Designing a minibinder for chicken guanylyl cyclase-activating protein 2

The target, guanylyl cyclase-activating protein 2 from Gallus gallus: GQQFTNAEGEQTEIDVAELQEWYKKFVVECPSGTLFMHEFKRFFGVQDNHEAAEYIENMFRAFDKNGDNTIDFLEYVAALNLVLRGKLEHKLRWTFKVYDKDGNGCIDKPELLEIVESIYKLKKVCRSEVEERTPLLTPEEVVDRIFQLVDENGDGQLSLDEFIDGARKDKWVMKMLQMDVNPGGWISEQRRKSALF

The starting binder, 64 residues long: QSEEEYRRLKRRRRFLVRRINKLLEELVEVDDPKERREIKRMISELMEELMRVQRMIIEIERQQ

Structure prediction before any mutation:
């Protein structure tokens, strides 16, 4: 991928401690070298939260190339790294690919709404509300704003290039679409809850 | 001596992290199974070295 930000090193680096933790957990819990959907959801801590699980499930399906309902550890790490730490452009391209149901290079308002709703639900589970004020806009309002800013034809369809261009030029759209969650913190928190049992 | 080794290890760590991230990005985009297996093999080797380098760095930092 091409670089479009000047902070690539800071935004794309895997936390070494997180990588070590993920590797240790994977070796212990998944000796087969592959993960099923329910195990994948457990690593994100969303196994008991159907609202937050939708994005994670779509991510799993995008990596399950064989359709055998498994992904390997490195595919899991790649998904985690891309969605949560990747450059904005790479996140948007992959997210677009996952939600472009027709494969036609365009998304419509319902598809974009699914994306924004999934991001909101995931951010809510993964982030402290104290760090960020409640968004001023609902998912529907964010979608409408994006389309108004970037749908040059007014046809209710966005190409990938329109989506990326809009996201880069509008800091509200960028902020809403950045998933700057800490999966290490997420995993550690779920482990502590489990250990209490 | 020890300080020079520490700086060398930190430079190596940055290099390994950047290269691993690049390969992870490629893994998302590549569909060919043979090419994917090769990318995974390279990531695995770099991750093992990264873990060794990280342990060395931590040991030096504990001595300070």
């Amino acid at each position: 991928g091409q670089q479009f930000t000047n902070a690539e090193g800071e935004q794309t680096e895997i936390d070494v401690a997180e990588l070590q933790e993920w590797y240790k957990k994977f070796v212990v819990e998944c000796p087969s070298g592959t993960l099923f959907m329910h195990e994948f959801k457990r690593f994100f801590g969303v196994q008991d939260n159907h609202e937050a699980a939708e994005y994670i499930e779509n991510m799993f399906r995008a990596f399950d190339k064989n359709g055998d309902n498994t992904i390997d550890f490195l595919e899991y790490v790649a998904a985690l790294n891309l969605v949560l730490r990747g450059k904005l452009e790479h996140k948007l391209r992959w997210t677009f690919k996952v939600y472009d149901k027709d494969g036609n290079g365009c998304i419509d308002k319902p598809e974009l709404l699914e994306i924004v709703e999934s991001i909101y639900k995931l951010k809510k589970v993964c982030r402290s509300e104290v760090e960020e004020r409640t968004p001023l806009l609902t998912p529907e309002e964010v979608v409408d704003r994006i389309f108004q800013l970037v749908d040059e034809n007014g046809d209710g369809q966005l190409s990938l290039d329109e989506f990326i261009d809009g996201a880069r030029k509008d800091k509200w759209v960028m902020k809403m679409l950045q998933m700057d969650v800490n999966p290490g913190g997420w995993i550690s928190e779920q482990r502590r809850k489990s250990a209490l049992f | 001596q020890s300080e020079e080794e520490y700086r060398r290890l930190k430079r190596r760590r940055r290099f390994l992290v950047r290269r691993i991230n690049k390969l992870l990005e490629e893994l998302v985009e590549v569909d060919d199974p043979k090419e994917r297996r090769e990318i995974k093999r390279m990531i695995s080797e770099l991750m093992e070295e990264l873990m060794r380098v990280q342990r060395m760095i931590i040991e030096i930092e504990r001595q300070q």

The site is a largely helical surface with a hydrophobic middle and a charged edge. The binder's first helix lays Leu24, Leu27 and Val28 across target Leu74, Val77, Ala78, Leu82 and Trp94. Its second helix pairs Lys40 with target Asp72 and Glu75, and reaches target Leu19 and Gln20 farther along.

All structures and binding changes described here are computed, and none is a laboratory measurement. Each candidate makes one swap in the current lead, which at first is the starting binder.

1. What does M51L do in the binder's second helix? Computed binding stays about level, so the swap is dropped. Met51 rests against target Gln20, whereas Leu51 cannot be placed reliably. Leucine keeps the position hydrophobic, but there are no dependable contacts to explain the result.

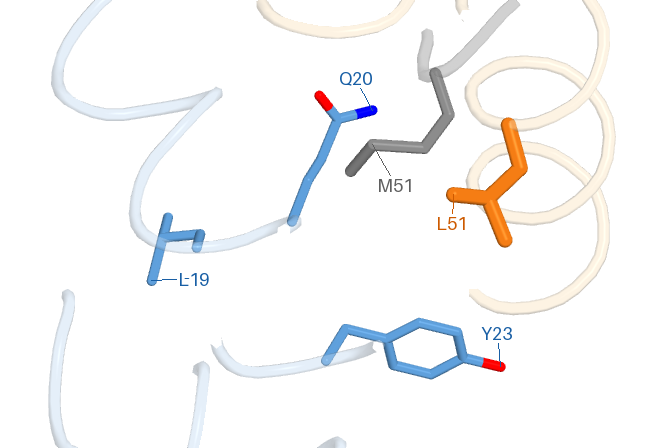
M51L near target Leu19, Gln20 and Tyr23, with the old side chain in gray, the new one in orange and target residues in blue. Dashes in these pictures mark polar contacts in a single prediction; the text counts only contacts that most of the models share.

2. How does M51F fare at the same position? Computed binding goes up, and this candidate becomes the current lead. Phe51 touches target Gln20, as methionine does. Elsewhere, binder Arg36 gains contact with target Lys65, while binder Asn21 loses its hydrogen bond to target Asn81 and binder Val28 parts from target Leu82. Since leucine brings no gain, the broad, rigid ring may matter more than hydrophobicity alone.

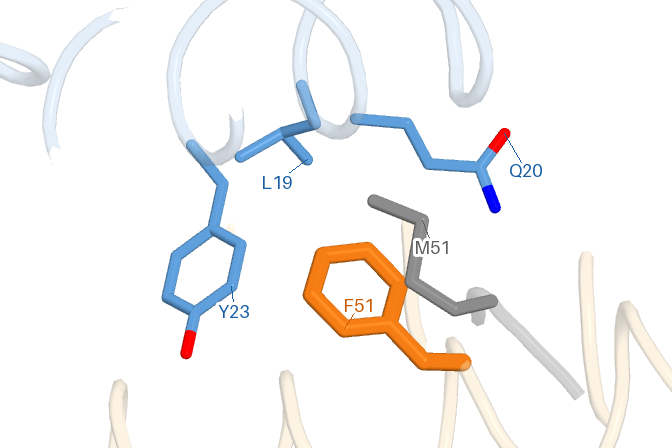
M51F with target Leu19, Gln20 and Tyr23.

3. What follows when E29D shortens an acidic side chain in the first helix? The swap raises computed binding and is carried forward. Glu29 uses its backbone to hydrogen-bond with target Lys97, while Asp29 bonds to target His90 instead. The shorter chain probably holds its carboxylate at a suitable distance from the histidine.

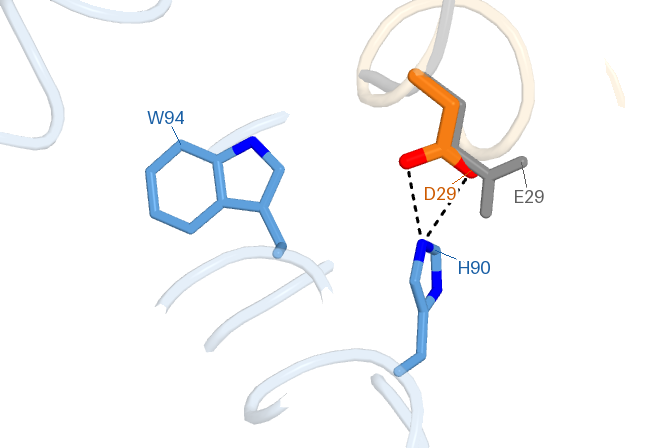
E29D with target His90 and Trp94.

4. How does the second helix respond to K40Y? Computed binding goes down sharply, and the current lead keeps its lysine. Lys40 forms salt bridges with target Asp72 and Glu75 and lies against Leu74 and Glu75. The position of Tyr40 is uncertain, but a neutral ring cannot replace a positive charge between two acids, which likely accounts for the loss.

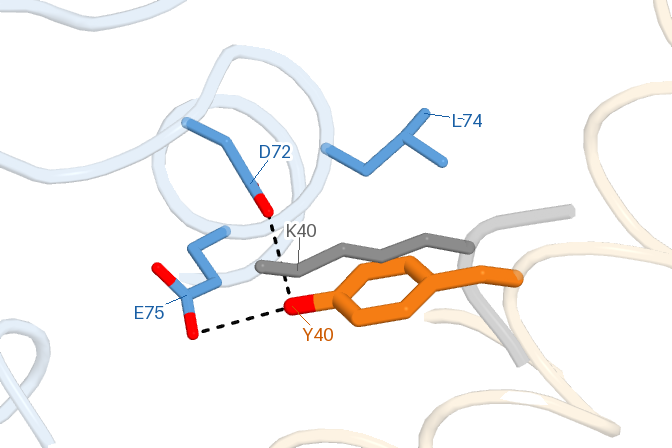
K40Y with target Asp72, Leu74 and Glu75.

5. What is the effect of V28Y in the first helix? A large drop in computed binding rules this candidate out. Val28 nestles among target Phe63, Ala78, Leu82 and Trp94. Tyr28 loses Ala78, reaches target Lys97 and hydrogen-bonds through its own backbone to target Lys65. Next door, binder Asp29 trades its bond to target His90 for a salt bridge with Lys97. The ring seems too large for this hollow and may displace its neighbours.

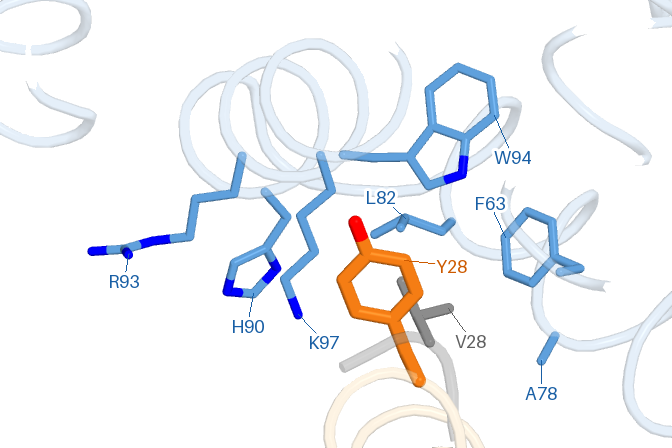
V28Y with target Phe63, Ala78, Leu82, His90, Trp94 and Lys97.

6. Does Q63N, at the end of the second helix, make a difference? Computed binding hardly moves, and Gln63 stays. Neither amide keeps any lasting contact with the target. Binder Arg14 and Arg18 pick up contacts with target Asn6, and binder Glu25 with target Gln3, but these distant changes bring no evident benefit.

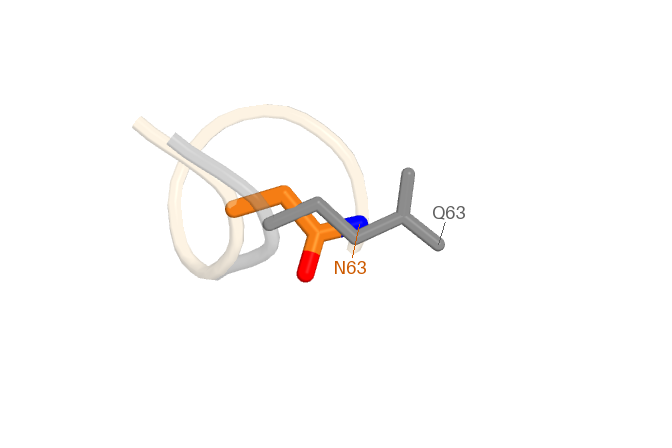
Q63N, with no target residue near enough to draw.

7. What happens when V17A trims a side chain in the first helix? Computed binding goes up, and the swap joins the current lead. Val17 leans on target Glu13, whereas Ala17 touches target Ile14 and forms a backbone-to-backbone hydrogen bond with it. Binder Arg18 also gains contact with target Gln11 and Glu13, and binder Asn21 with target Thr12. A lone methyl group plausibly lets this target loop settle closer to the helix.

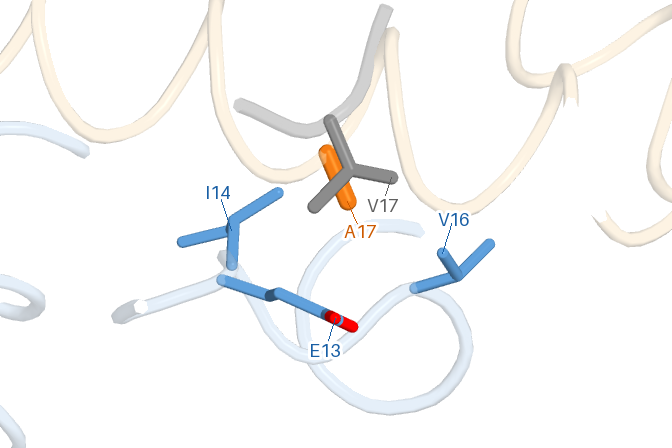
V17A with target Glu13, Ile14 and Val16.

8. One helical turn along, what does N21T change? Computed binding is about the same, so Asn21 remains. Asparagine hydrogen-bonds to target Thr12 and Asn81. Thr21 bonds to the backbone of target Ile14 instead and still touches Glu13, while binder Ala17 loses its own bond to Ile14. The gains and losses appear to cancel.

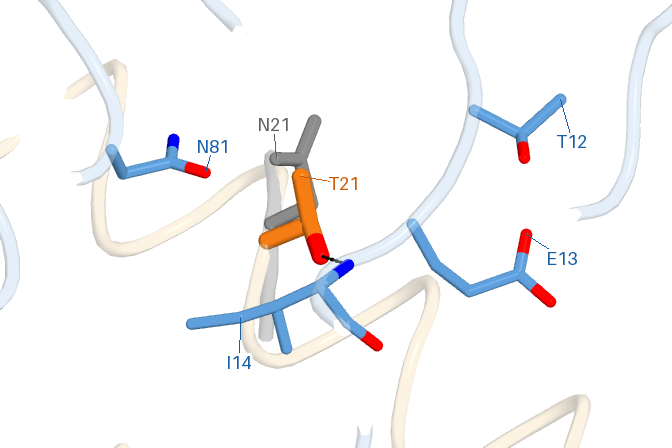
N21T with target Thr12, Glu13, Ile14 and Asn81.

9. What about N21Y? This swap sends computed binding down and is discarded. Tyr21 exchanges asparagine's hydrogen bonds for ones to the backbones of target Gln11 and Arg85, and spreads over Gln11 through Ile14 and Asn81. Meanwhile, binder Arg18 loses touch with target Gln11 and Glu13, and binder Val28 with target His90. The long aromatic side chain may make its contacts at the expense of the surrounding fit.

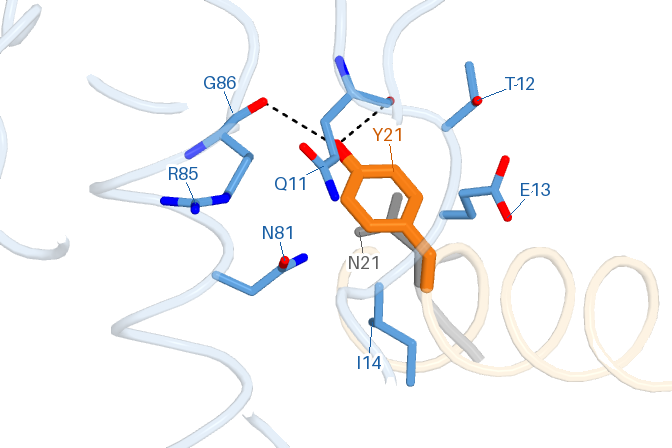
N21Y with target Gln11 through Ile14, Asn81 and Arg85.

10. How does K40W compare with the current lead? Computed binding falls steeply, and the candidate is set aside. Lys40 bridges target Asp72 and Glu75, while no trustworthy placement emerges for Trp40. Tryptophan and tyrosine both remove the charge and add bulk, so either change could contribute at this acidic patch.

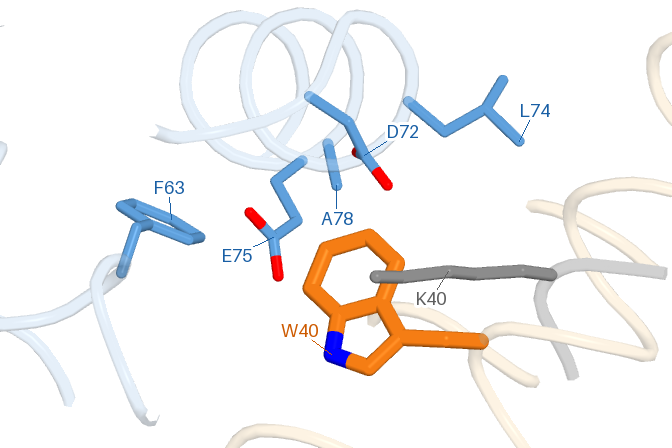
K40W with target Phe63, Asp72, Leu74, Glu75 and Ala78.

11. What comes of Q54N in the second helix? There is no real shift in computed binding, and Gln54 is retained. Both amides touch target Val16, so that contact seems to tolerate either length. Binder Arg14 and Arg18 gain salt bridges with target Glu10, while binder Phe51 loses a contact it has with target Tyr23 in the current lead.

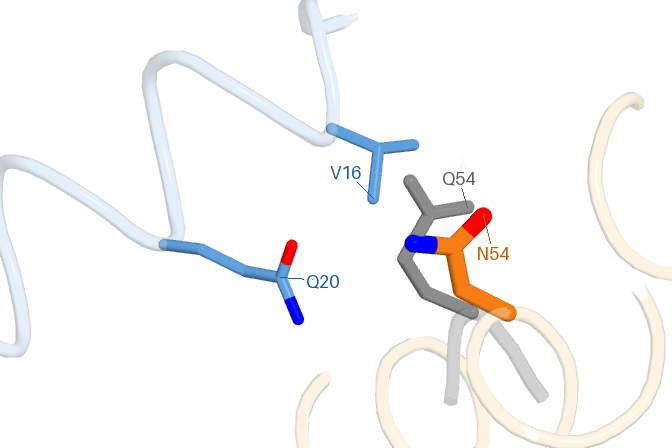
Q54N with target Val16 and Gln20.

12. How does V28Y behave now that Ala17 is in place? Computed binding goes down, less steeply than before, and valine stays. Val28 here touches target Phe63, Ala78, Leu82, His90 and Trp94. Tyr28 loses Trp94 but adds hydrogen bonds, including ones to target Asn81 and the backbones of Ala78 and Leu82. Binder Asn21 gives up its bond to Asn81, and binder Leu27 leaves target Leu74. The new polar contacts apparently cannot make up for crowding a hydrophobic hollow.

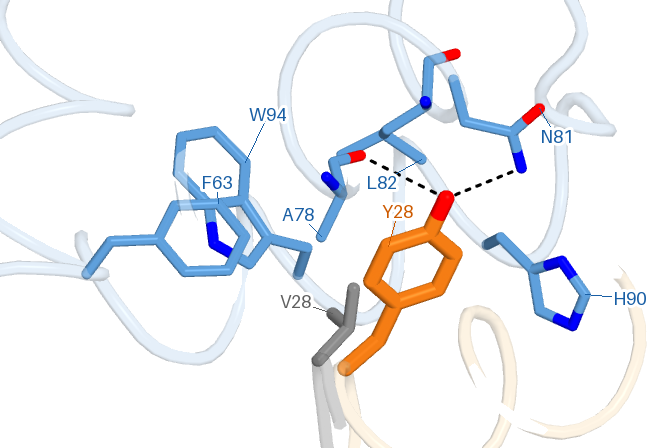
V28Y with target Phe63, Ala78, Asn81, Leu82, His90 and Trp94.

13. Where does N21H leave the design? Computed binding holds roughly steady, and the current lead is unchanged. Like asparagine, His21 hydrogen-bonds to target Asn81 and touches Thr12 and Glu13, though its other bond moves from Thr12 to the Gln11 backbone. With threonine also tolerated and tyrosine disfavoured, this position seems to accept polar side chains of modest size.

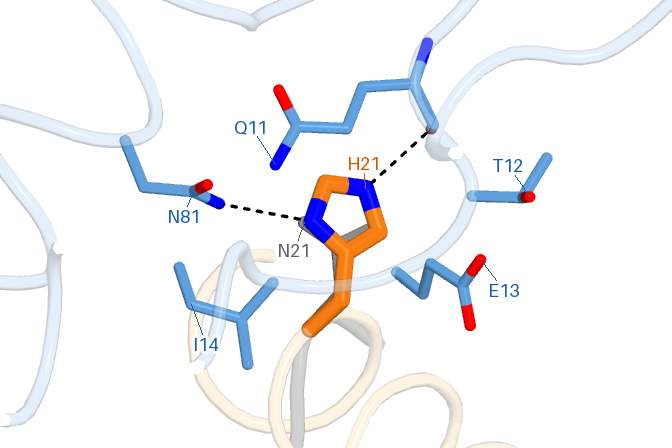
N21H with target Gln11 through Ile14 and Asn81.

14. What does D29L do by replacing an acid with a hydrophobic group? It brings computed binding down, so Asp29 is kept. Aspartate touches and hydrogen-bonds to target His90. Leu29 lies against target Arg93 and Trp94 instead and bonds through its backbone to Lys97, while binder Val28 also loses His90. Both glutamate and leucine lack the His90 bond and do less well than aspartate, suggesting that it matters.

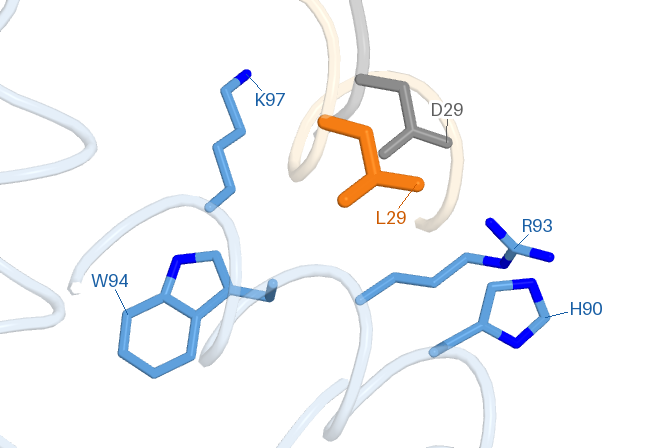
D29L with target His90, Arg93, Trp94 and Lys97.

The best design overall is candidate 7, which carries M51F, E29D and V17A. Its computed binding is far above that of the starting binder, and its interface is predicted with moderate confidence.

Its sequence: QSEEEYRRLKRRRRFLARRINKLLEELVDVDDPKERREIKRMISELMEELFRVQRMIIEIERQQ

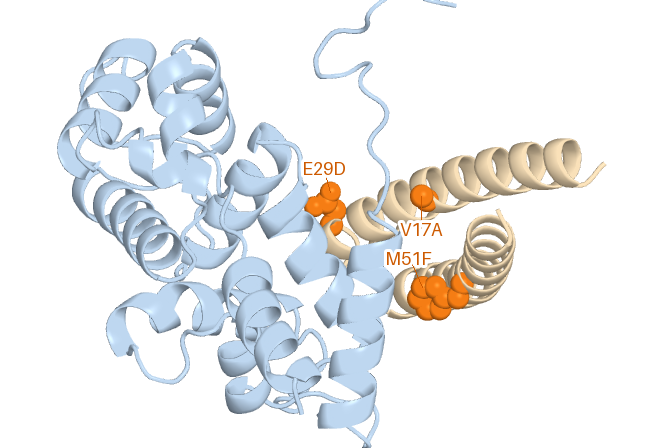
The final complex, with the target in pale blue, the binder in pale orange and the side chains changed from the start as orange spheres.

For this target, the predictions favor a compact hydrophobic side chain at binder position 28, where valine fits among target Phe63, Ala78, Leu82 and Trp94, and a positive lysine at 40, facing target Asp72 and Glu75. Binder Leu24, Leu27, Ile43 and Met47 extend the hydrophobic face, though no swap tests them. Around this core, the predictions prefer a small alanine at 17 beside the target's Ile14 loop, a short acid at 29 for target His90, and phenylalanine at 51, which in the final design meets target Leu19, Gln20 and Tyr23. Position 21 accepts modest polar residues, and shortening the amides at 54 or 63 changes little. The swaps they disfavor are large aromatics at 28 and 40 above all, followed by tyrosine at 21 and leucine at 29.